Biochemist: This site on an archaeal DUF59 domain-containing protein mixes leucines, prolines and cysteines with histidines and acidic side chains. How does an antibody Fv cover the greasy parts without burying polar groups unpartnered?

The target is: MSRKKRDYAARNLARILKERTDPHGYPMNDEGIVRRLTISDEGDVKMWLKPKMAHCPCCLHDMLLLKEEIGSQRGVSSVKFKIVDIPGSEEWDAALS

The starting Fv is: VH: QVQLVESGPGLVQPSQSLSITCTVSGFSSKFSVDHWVRQSPGKGLEWLGVIYQKGLSFYNAAFISRLSITKDNSKSQVFFKMNSLQPNDTAVYYCDRAVNPYTLMEYWGQGTLVTVSA VL: DVLMTQSPLSLPVSLGDQASISCRSSQTSPYKYGENLFEWYLQKPGQSPKLLIYKLSSRYYGVPDRFSGSGSGTDFTLKISRVEAEDLGVYYCFQIFLSSVTFGGGTKLEIK

A model of the two together, with the target as the first chain:
Amino acid sequence: MSRKKRDYAARNLARILKERTDPHGYPMNDEGIVRRLTISDEGDVKMWLKPKMAHCPCCLHDMLLLKEEIGSQRGVSSVKFKIVDIPGSEEWDAALS
Amino acid sequence: QVQLVESGPGLVQPSQSLSITCTVSGFSSKFSVDHWVRQSPGKGLEWLGVIYQKGLSFYNAAFISRLSITKDNSKSQVFFKMNSLQPNDTAVYYCDRAVNPYTLMEYWGQGTLVTVSA
Amino acid sequence: DVLMTQSPLSLPVSLGDQASISCRSSQTSPYKYGENLFEWYLQKPGQSPKLLIYKLSSRYYGVPDRFSGSGSGTDFTLKISRVEAEDLGVYYCFQIFLSSVTFGGGTKLEIK
């Protein structure tokens, strides 16, 4: 049961990220944006993200939409983003929580 | 029904600061994105900045040196402060809110006229 | 910075006419989902602006189906198939384009 949730979540995340770009046109699967991704057997998704621009409302807004889209997928029980490698990452974490 | 009301000083002397409070009522939401916009008499609209639920703010580059947006979620209030006002800052100032990520400026306040004397 | 040019500045019509309002962005957005960051507002005389269209083409609650939004690249259009008296006022487009957040200059829809 738990492994089946993880499998659904992994397939859905792969599909979403494969063709998605950030607001600057860079692929989301680029190591420059999605730095790390984990999925638990229970379907808990954690993503470490680096926005291309620390002062870009588009980048934050896109991440809000991405979180909503991932959270609606079969196999996903929760979504947590961790913003890395920018000034103000803790404020971004709070906005995305 | 979400309602936003701006409360501001009306008249401001040149080089002084402007403070406006936006009070939000009629809906409780864990998601909010609040924008500030102004409209000069006889002119169009200018976007000034945005604040997200937990306080992260972004500003129009032309105003970033003199603008601060903050909020107090416990009072359902958003605060707008702009320094060094000049006569060309005379405008109607609006706060606006989106309560989900699919709209940008969903609910608009009535606006408050701020006049900067010559 | 990215500029939004809105035309016409004034659009005189008779009631029942079709109206077409254009916004043009000075650059094409690199954002695949950039339509999510485009809205239209109507400001009636003596009122604040109100949301009309969100996500480029989605009508907000209570907005009649005679309003339609469309566009791609740099060119965006709001159409009103049959203008009614309640449609009169100033229309504004709005876009978040990376860090550039701008309104069009407005189009006044008025009776000729």

Structural biologist: All the structures and outcomes here are computed, not measured. Numbering runs sequentially along each chain. Binder residues carry HC or LC, for heavy or light chain, and unprefixed residues are the target's. At the start, HC Tyr52, HC Leu56 and HC Phe58 gather around Leu60, while LC Tyr31 hydrogen-bonds to Asp62.

Biochemist: Each round builds on the best design so far and is compared with it. What comes of HC Tyr52Leu with LC Leu37Val?

Structural biologist: The pair is predicted to be strongly deleterious. HC Tyr52 originally rests on Leu60 and Leu64, and LC Leu37 on Cys58 and His61. The variant cannot be placed reliably, so it is only an inference that these smaller side chains leave the helix poorly covered. The starting design stays.

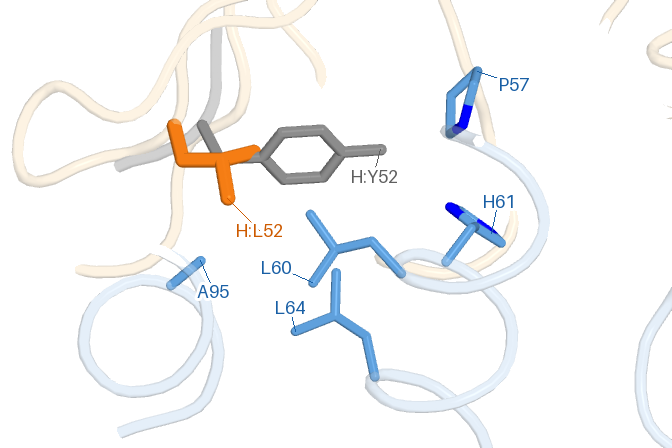
HC Tyr52Leu laid onto the earlier pose, with the old side chain gray, the new one orange, and target residues including Leu60, His61 and Leu64 blue. In every panel, a dashed line is a polar contact in that particular model; some don't hold up in repeat predictions, and the text doesn't count them.

Biochemist: What about HC Gln53Asn with LC Lys32Tyr?

Structural biologist: This round is predicted to be beneficial, and both changes carry forward. LC Lys32 hydrogen-bonds to the Glu19 backbone, whereas the tyrosine lies against Pro23, Cys58, His61 and Asp62. HC Tyr52 gains a hydrogen bond to His61, though HC Tyr102 loses Glu68. HC position 53 has no consistent contact either way, but neither change is tested alone.

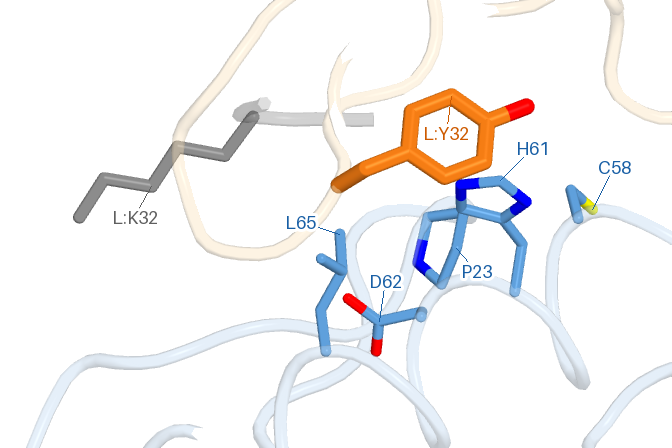
LC Lys32Tyr near Pro23, Cys58, His61 and Asp62, with the old binder laid onto the new pose.

Biochemist: And HC Phe58Tyr with LC Tyr31Val?

Structural biologist: They are predicted to be deleterious and are dropped. HC Phe58 spans His55, Cys56, Pro57, Leu60 and Trp92; tyrosine loses Leu60 and Trp92, perhaps because its hydroxyl suits that nonpolar surface less well. LC Val31 also gives up a faint contact with Asp62, so the cost could lie in either chain.

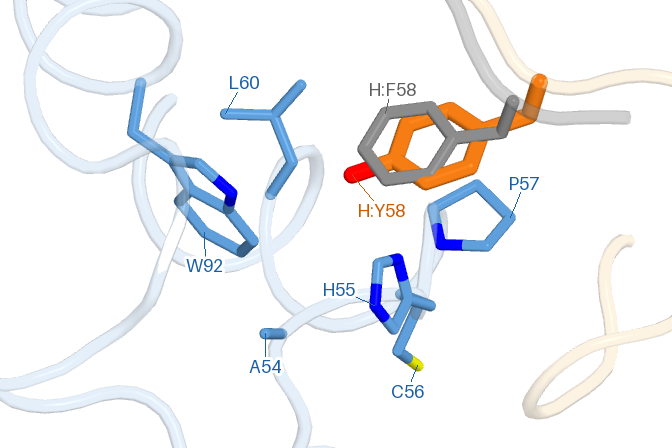
HC Phe58Tyr beside His55, Pro57, Leu60 and Trp92.

Biochemist: How do HC Phe31Leu and HC Phe58Arg fare?

Structural biologist: The prediction is deleterious, so neither stays. HC Leu31 keeps Leu64 and adds Glu68. HC Arg58 holds Pro57 and hydrogen-bonds to the Ala54 backbone, but abandons the rest of the ring's patch. A flexible, charged side chain is plausibly a poor cover for Leu60 and Trp92.

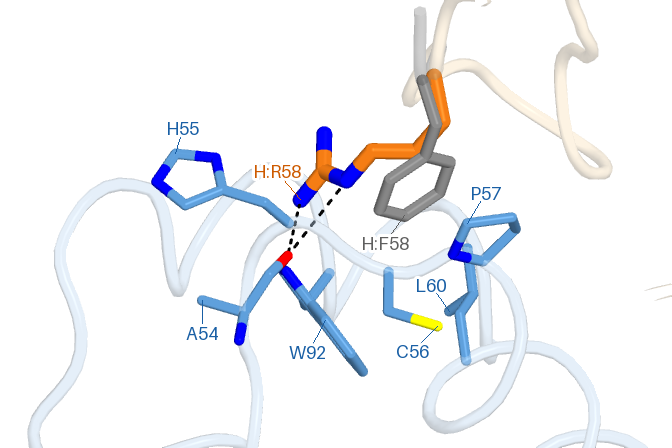
HC Phe58Arg with Ala54, Pro57, Leu60 and Trp92.

Biochemist: What happens with HC Tyr52Asn and LC Tyr31Trp?

Structural biologist: Together they are predicted to be strongly deleterious and are discarded. No dependable pose emerges. HC Tyr52 covers Leu60 and Leu64 while hydrogen-bonding to His61, a combination probably beyond asparagine's reach. LC Tyr31 only grazes Asp22, Pro23 and Asp62, though extra bulk there could also matter.

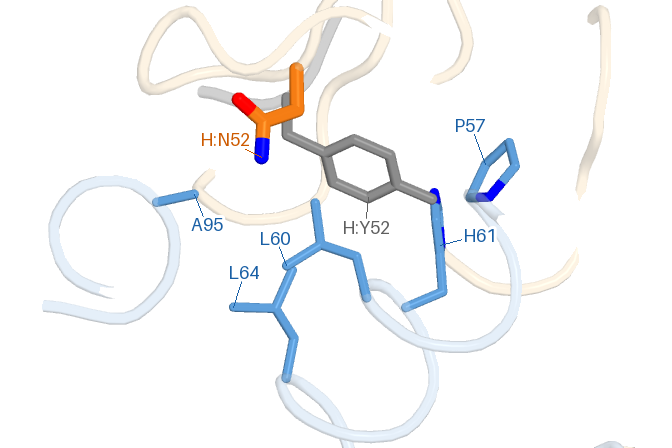
HC Tyr52Asn near Leu60, His61 and Leu64.

Biochemist: And HC Leu56Tyr with LC Tyr32Val?

Structural biologist: That combination is predicted to be neutral and is not adopted. HC Tyr56 keeps the leucine's contacts with Leu60, Glu91 and Trp92 but loses Ala95, which HC Asn53 picks up. LC Val32 retains Cys58, His61 and Asp62 and lets go of Pro23. Both positions seem tolerant of different sizes.

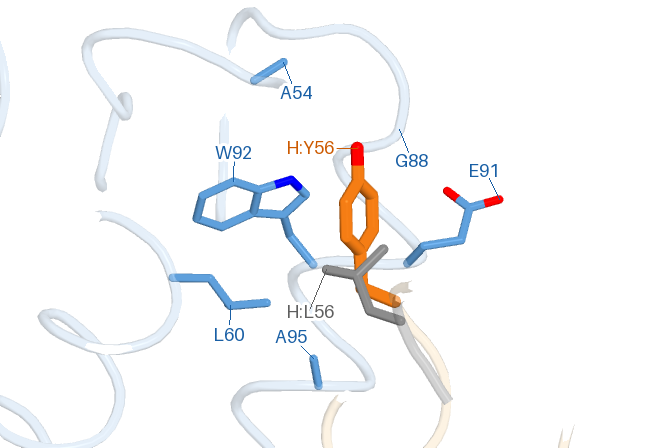
HC Leu56Tyr beside Leu60, Glu91, Trp92 and Ala95.

Biochemist: What if HC Phe58Tyr is paired with LC Tyr33Phe?

Structural biologist: The predicted effect is neutral, leaving the best design so far in place. HC Tyr58 keeps Leu60 this time but still loses Trp92. Without its hydroxyl, LC Phe33 trades a hydrogen bond to Glu69 for nonpolar contact with Ile16, Leu65 and Leu66. A gain in one chain may offset a loss in the other.

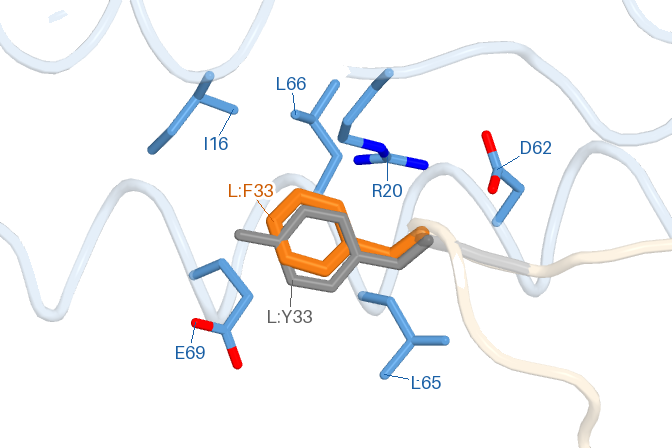
LC Tyr33Phe among Ile16, Arg20, Leu65, Leu66 and Glu69.

Biochemist: How about LC Pro30Leu and LC Tyr31His?

Structural biologist: These are predicted to be deleterious and are set aside. LC Leu30 loses the proline's contact with Pro23, and LC His31 brushes His24 and Gly25 instead of Asp22, Pro23 and Asp62. Either change might alter how the loop sits.

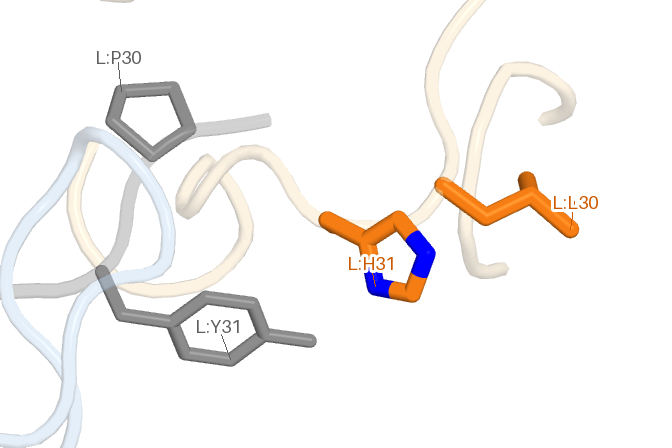
LC Pro30Leu and LC Tyr31His, with the old binder laid onto the new pose and no target residue close enough to draw.

Biochemist: What do HC Val50Thr and HC Tyr52Gly do?

Structural biologist: They are predicted to be strongly deleterious, and neither is kept. Threonine puts a hydroxyl where HC Val50 meets Pro57, and glycine removes the whole side chain lying across Leu60, His61 and Leu64. Lost nonpolar contact is a reasonable guess, but there is no trustworthy pose to check.

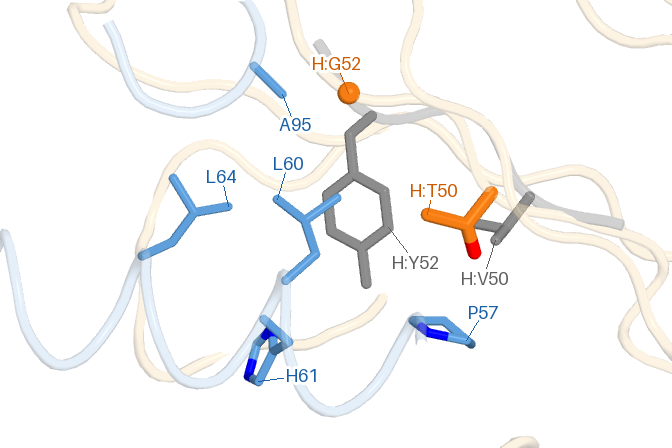
HC Val50Thr and HC Tyr52Gly near Pro57, Leu60, His61 and Leu64.

Biochemist: And HC Tyr52Arg with LC Ile96Arg?

Structural biologist: Strongly deleterious is again the prediction, so both are dropped. HC Tyr52 faces leucines and His61, and LC Ile96 skims Pro57 and Cys58. The variant has no settled placement; I suspect its charges would be partly buried without acidic partners.

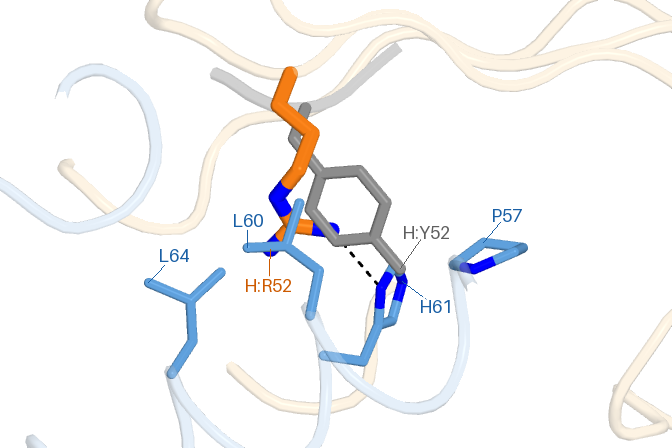
HC Tyr52Arg with Pro57, Leu60, His61 and Leu64.

Biochemist: What follows from HC Phe58Asn and LC Phe97Asp?

Structural biologist: This round is predicted to be severely deleterious and is not retained. Small polar groups replace the HC ring that reaches from His55 to Trp92 and an LC ring that just meets Cys56. Losing the broader contact may matter more, but no reliable complex is available to show it.

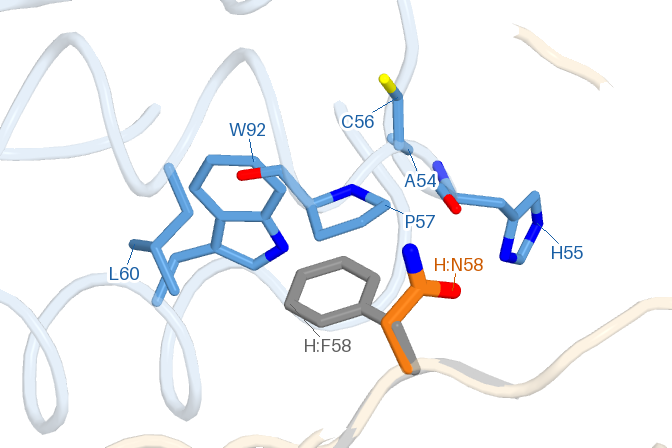
HC Phe58Asn laid onto the earlier pose, beside His55, Pro57, Leu60 and Trp92.

Biochemist: And HC Tyr52Asn combined with HC Phe58Ile?

Structural biologist: The pair is predicted to be strongly deleterious and is rejected. Both rings flanking Leu60 disappear, and the new contacts cannot be assigned. Isoleucine is hydrophobic, but alongside the asparagine its own effect is unknown.

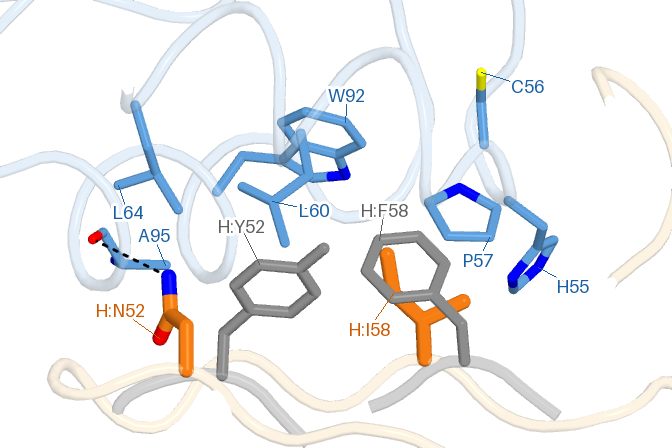
HC Tyr52Asn and HC Phe58Ile near Pro57, Leu60, Leu64 and Trp92.

Biochemist: What about HC Lys54Val with HC Phe58Val?

Structural biologist: These too are predicted to be strongly deleterious and go no further. HC Lys54 lies against Ala94 and Ala95 and hydrogen-bonds to Ser97. A valine side chain offers neither lysine's hydrogen bonding nor the breadth of HC Phe58, which may explain why no convincing pose appears.

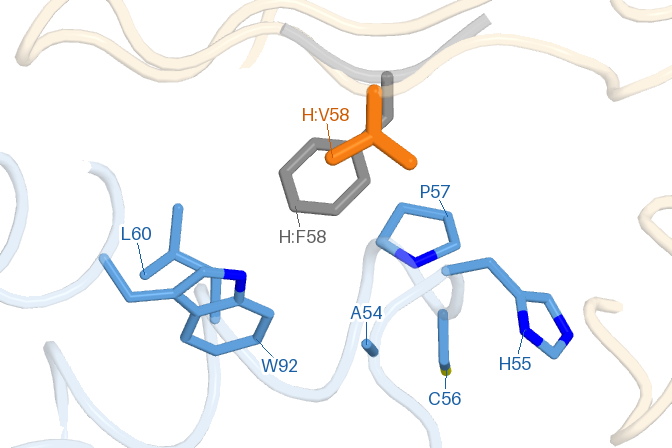
HC Phe58Val beside His55, Pro57, Leu60 and Trp92.

Biochemist: How do LC Tyr33Trp and LC Ile96Met fare?

Structural biologist: They are predicted to be beneficial, giving a new best design so far. LC Trp33 loses the hydrogen bond to Glu69, keeps its backbone bond to Asp62, and adds Ile16, Leu65 and Leu66. Flexible, unbranched LC Met96 settles against Pro57, Cys58 and His61, where isoleucine hardly reaches. Better nonpolar packing is a likely reason, although LC Phe33 meets the same residues in a neutral round, so tryptophan cannot take the credit alone.

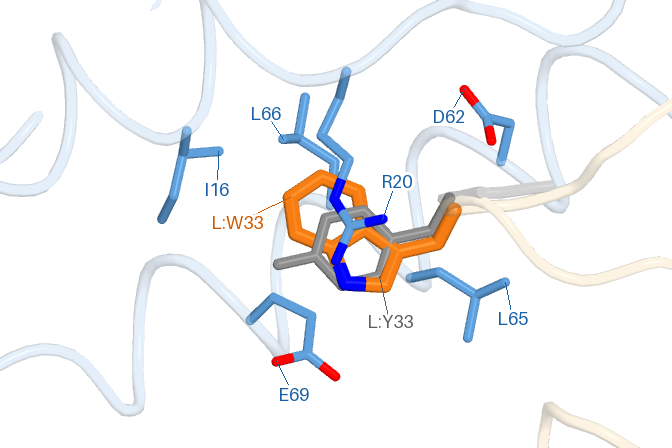
LC Tyr33Trp among Ile16, Arg20, Asp62, Leu65, Leu66 and Glu69.

Biochemist: What comes of HC Val33Ile with LC Tyr32Lys?

Structural biologist: The prediction is beneficial, and both carry forward. HC Ile33 lightly touches His61 and Leu64, where valine has no regular contact. The restored LC Lys32 leaves Pro23, Cys58 and Asp62 and merely brushes Glu19 and Thr21. Those contacts do not explain the gain. The pose shifts, however, and HC Asn53 now hydrogen-bonds to the backbones of Ala94 and Ala95, which may contribute.

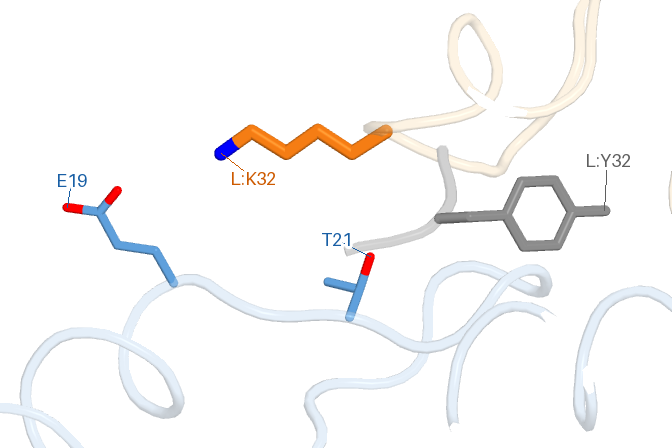
LC Tyr32Lys near Glu19 and Thr21, with the old binder laid onto the new pose.

Biochemist: And HC Leu56Gly with LC Leu98Pro?

Structural biologist: This pair is predicted to be beneficial and is kept. HC Gly56 gives up Leu60 and Trp92 and only skims Glu91, Ala94 and Ala95, but neighbouring HC Gly55 gains a backbone-to-backbone hydrogen bond with Ala95. Removing the side chain may let the loop approach more closely. LC Pro98 keeps Pro23 and His24 and adds Cys58, so either change could be responsible.

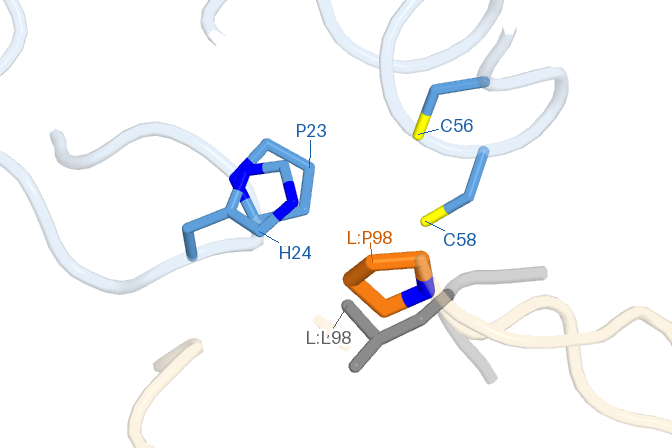
LC Leu98Pro beside Pro23, His24, Cys56 and Cys58.

Biochemist: What happens with LC Pro30Asn and LC Phe97Leu?

Structural biologist: They are predicted to be neutral and are not taken up. LC Asn30 loses glancing contacts with His24 and Gly25, and LC Leu97 grazes Cys58 just as phenylalanine does. LC Tyr31 stops resting against Asp62, with no evident net cost.

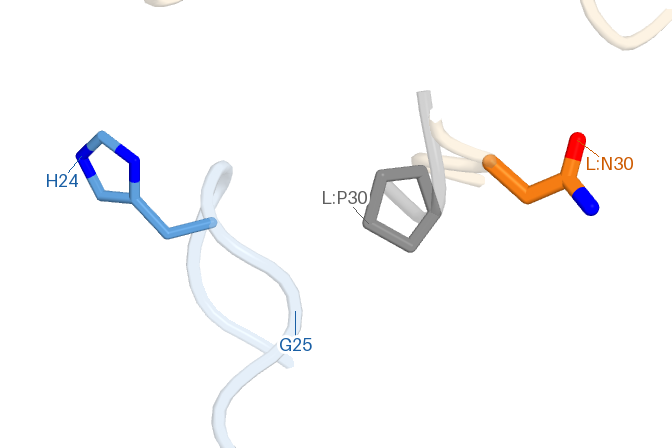
LC Pro30Asn near His24 and Gly25.

Biochemist: Which design is best overall?

Structural biologist: The one from the round introducing HC Leu56Gly and LC Leu98Pro, which also carries HC Val33Ile, HC Gln53Asn, LC Tyr33Trp and LC Ile96Met. It is predicted to be far better than the start, with a confidently modelled interface.

Its sequence is: VH: QVQLVESGPGLVQPSQSLSITCTVSGFSSKFSIDHWVRQSPGKGLEWLGVIYNKGGSFYNAAFISRLSITKDNSKSQVFFKMNSLQPNDTAVYYCDRAVNPYTLMEYWGQGTLVTVSA VL: DVLMTQSPLSLPVSLGDQASISCRSSQTSPYKWGENLFEWYLQKPGQSPKLLIYKLSSRYYGVPDRFSGSGSGTDFTLKISRVEAEDLGVYYCFQMFPSSVTFGGGTKLEIK

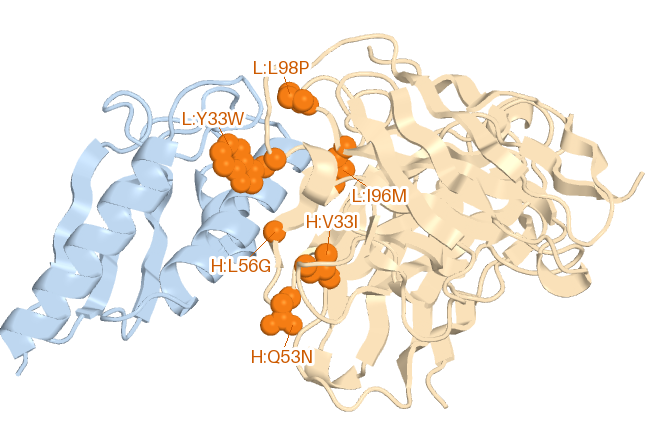
The whole final complex, with the target pale blue, the binder pale orange, and side chains that differ from the start as orange spheres.

Biochemist: So what does this target want from a binder?

Structural biologist: The predictions favor aromatic rings around Leu60: HC Tyr52, which also covers Leu64 and hydrogen-bonds to His61, and HC Phe58, which reaches His55, Pro57 and Trp92. They favor nonpolar side chains around Cys58, as LC Met96 and LC Pro98 provide, and accommodate a large ring at LC Trp33, which ends up against Glu19 and Arg20.

Polar groups are met largely by backbone: HC Gly55 bonds to Ala95, HC Ser57 to Glu91, HC Tyr59 to His55 and HC Pro101 to His61, with HC Gly56 possibly making room in its loop. LC Tyr31 adds a hydrogen bond to Asp62.

The predictions argue against replacing HC Tyr52 or LC Tyr31, and against small or charged residues in place of HC Phe58, where even tyrosine appears only in neutral or deleterious rounds. Because all the changes come in pairs, each preference for a single position remains an inference.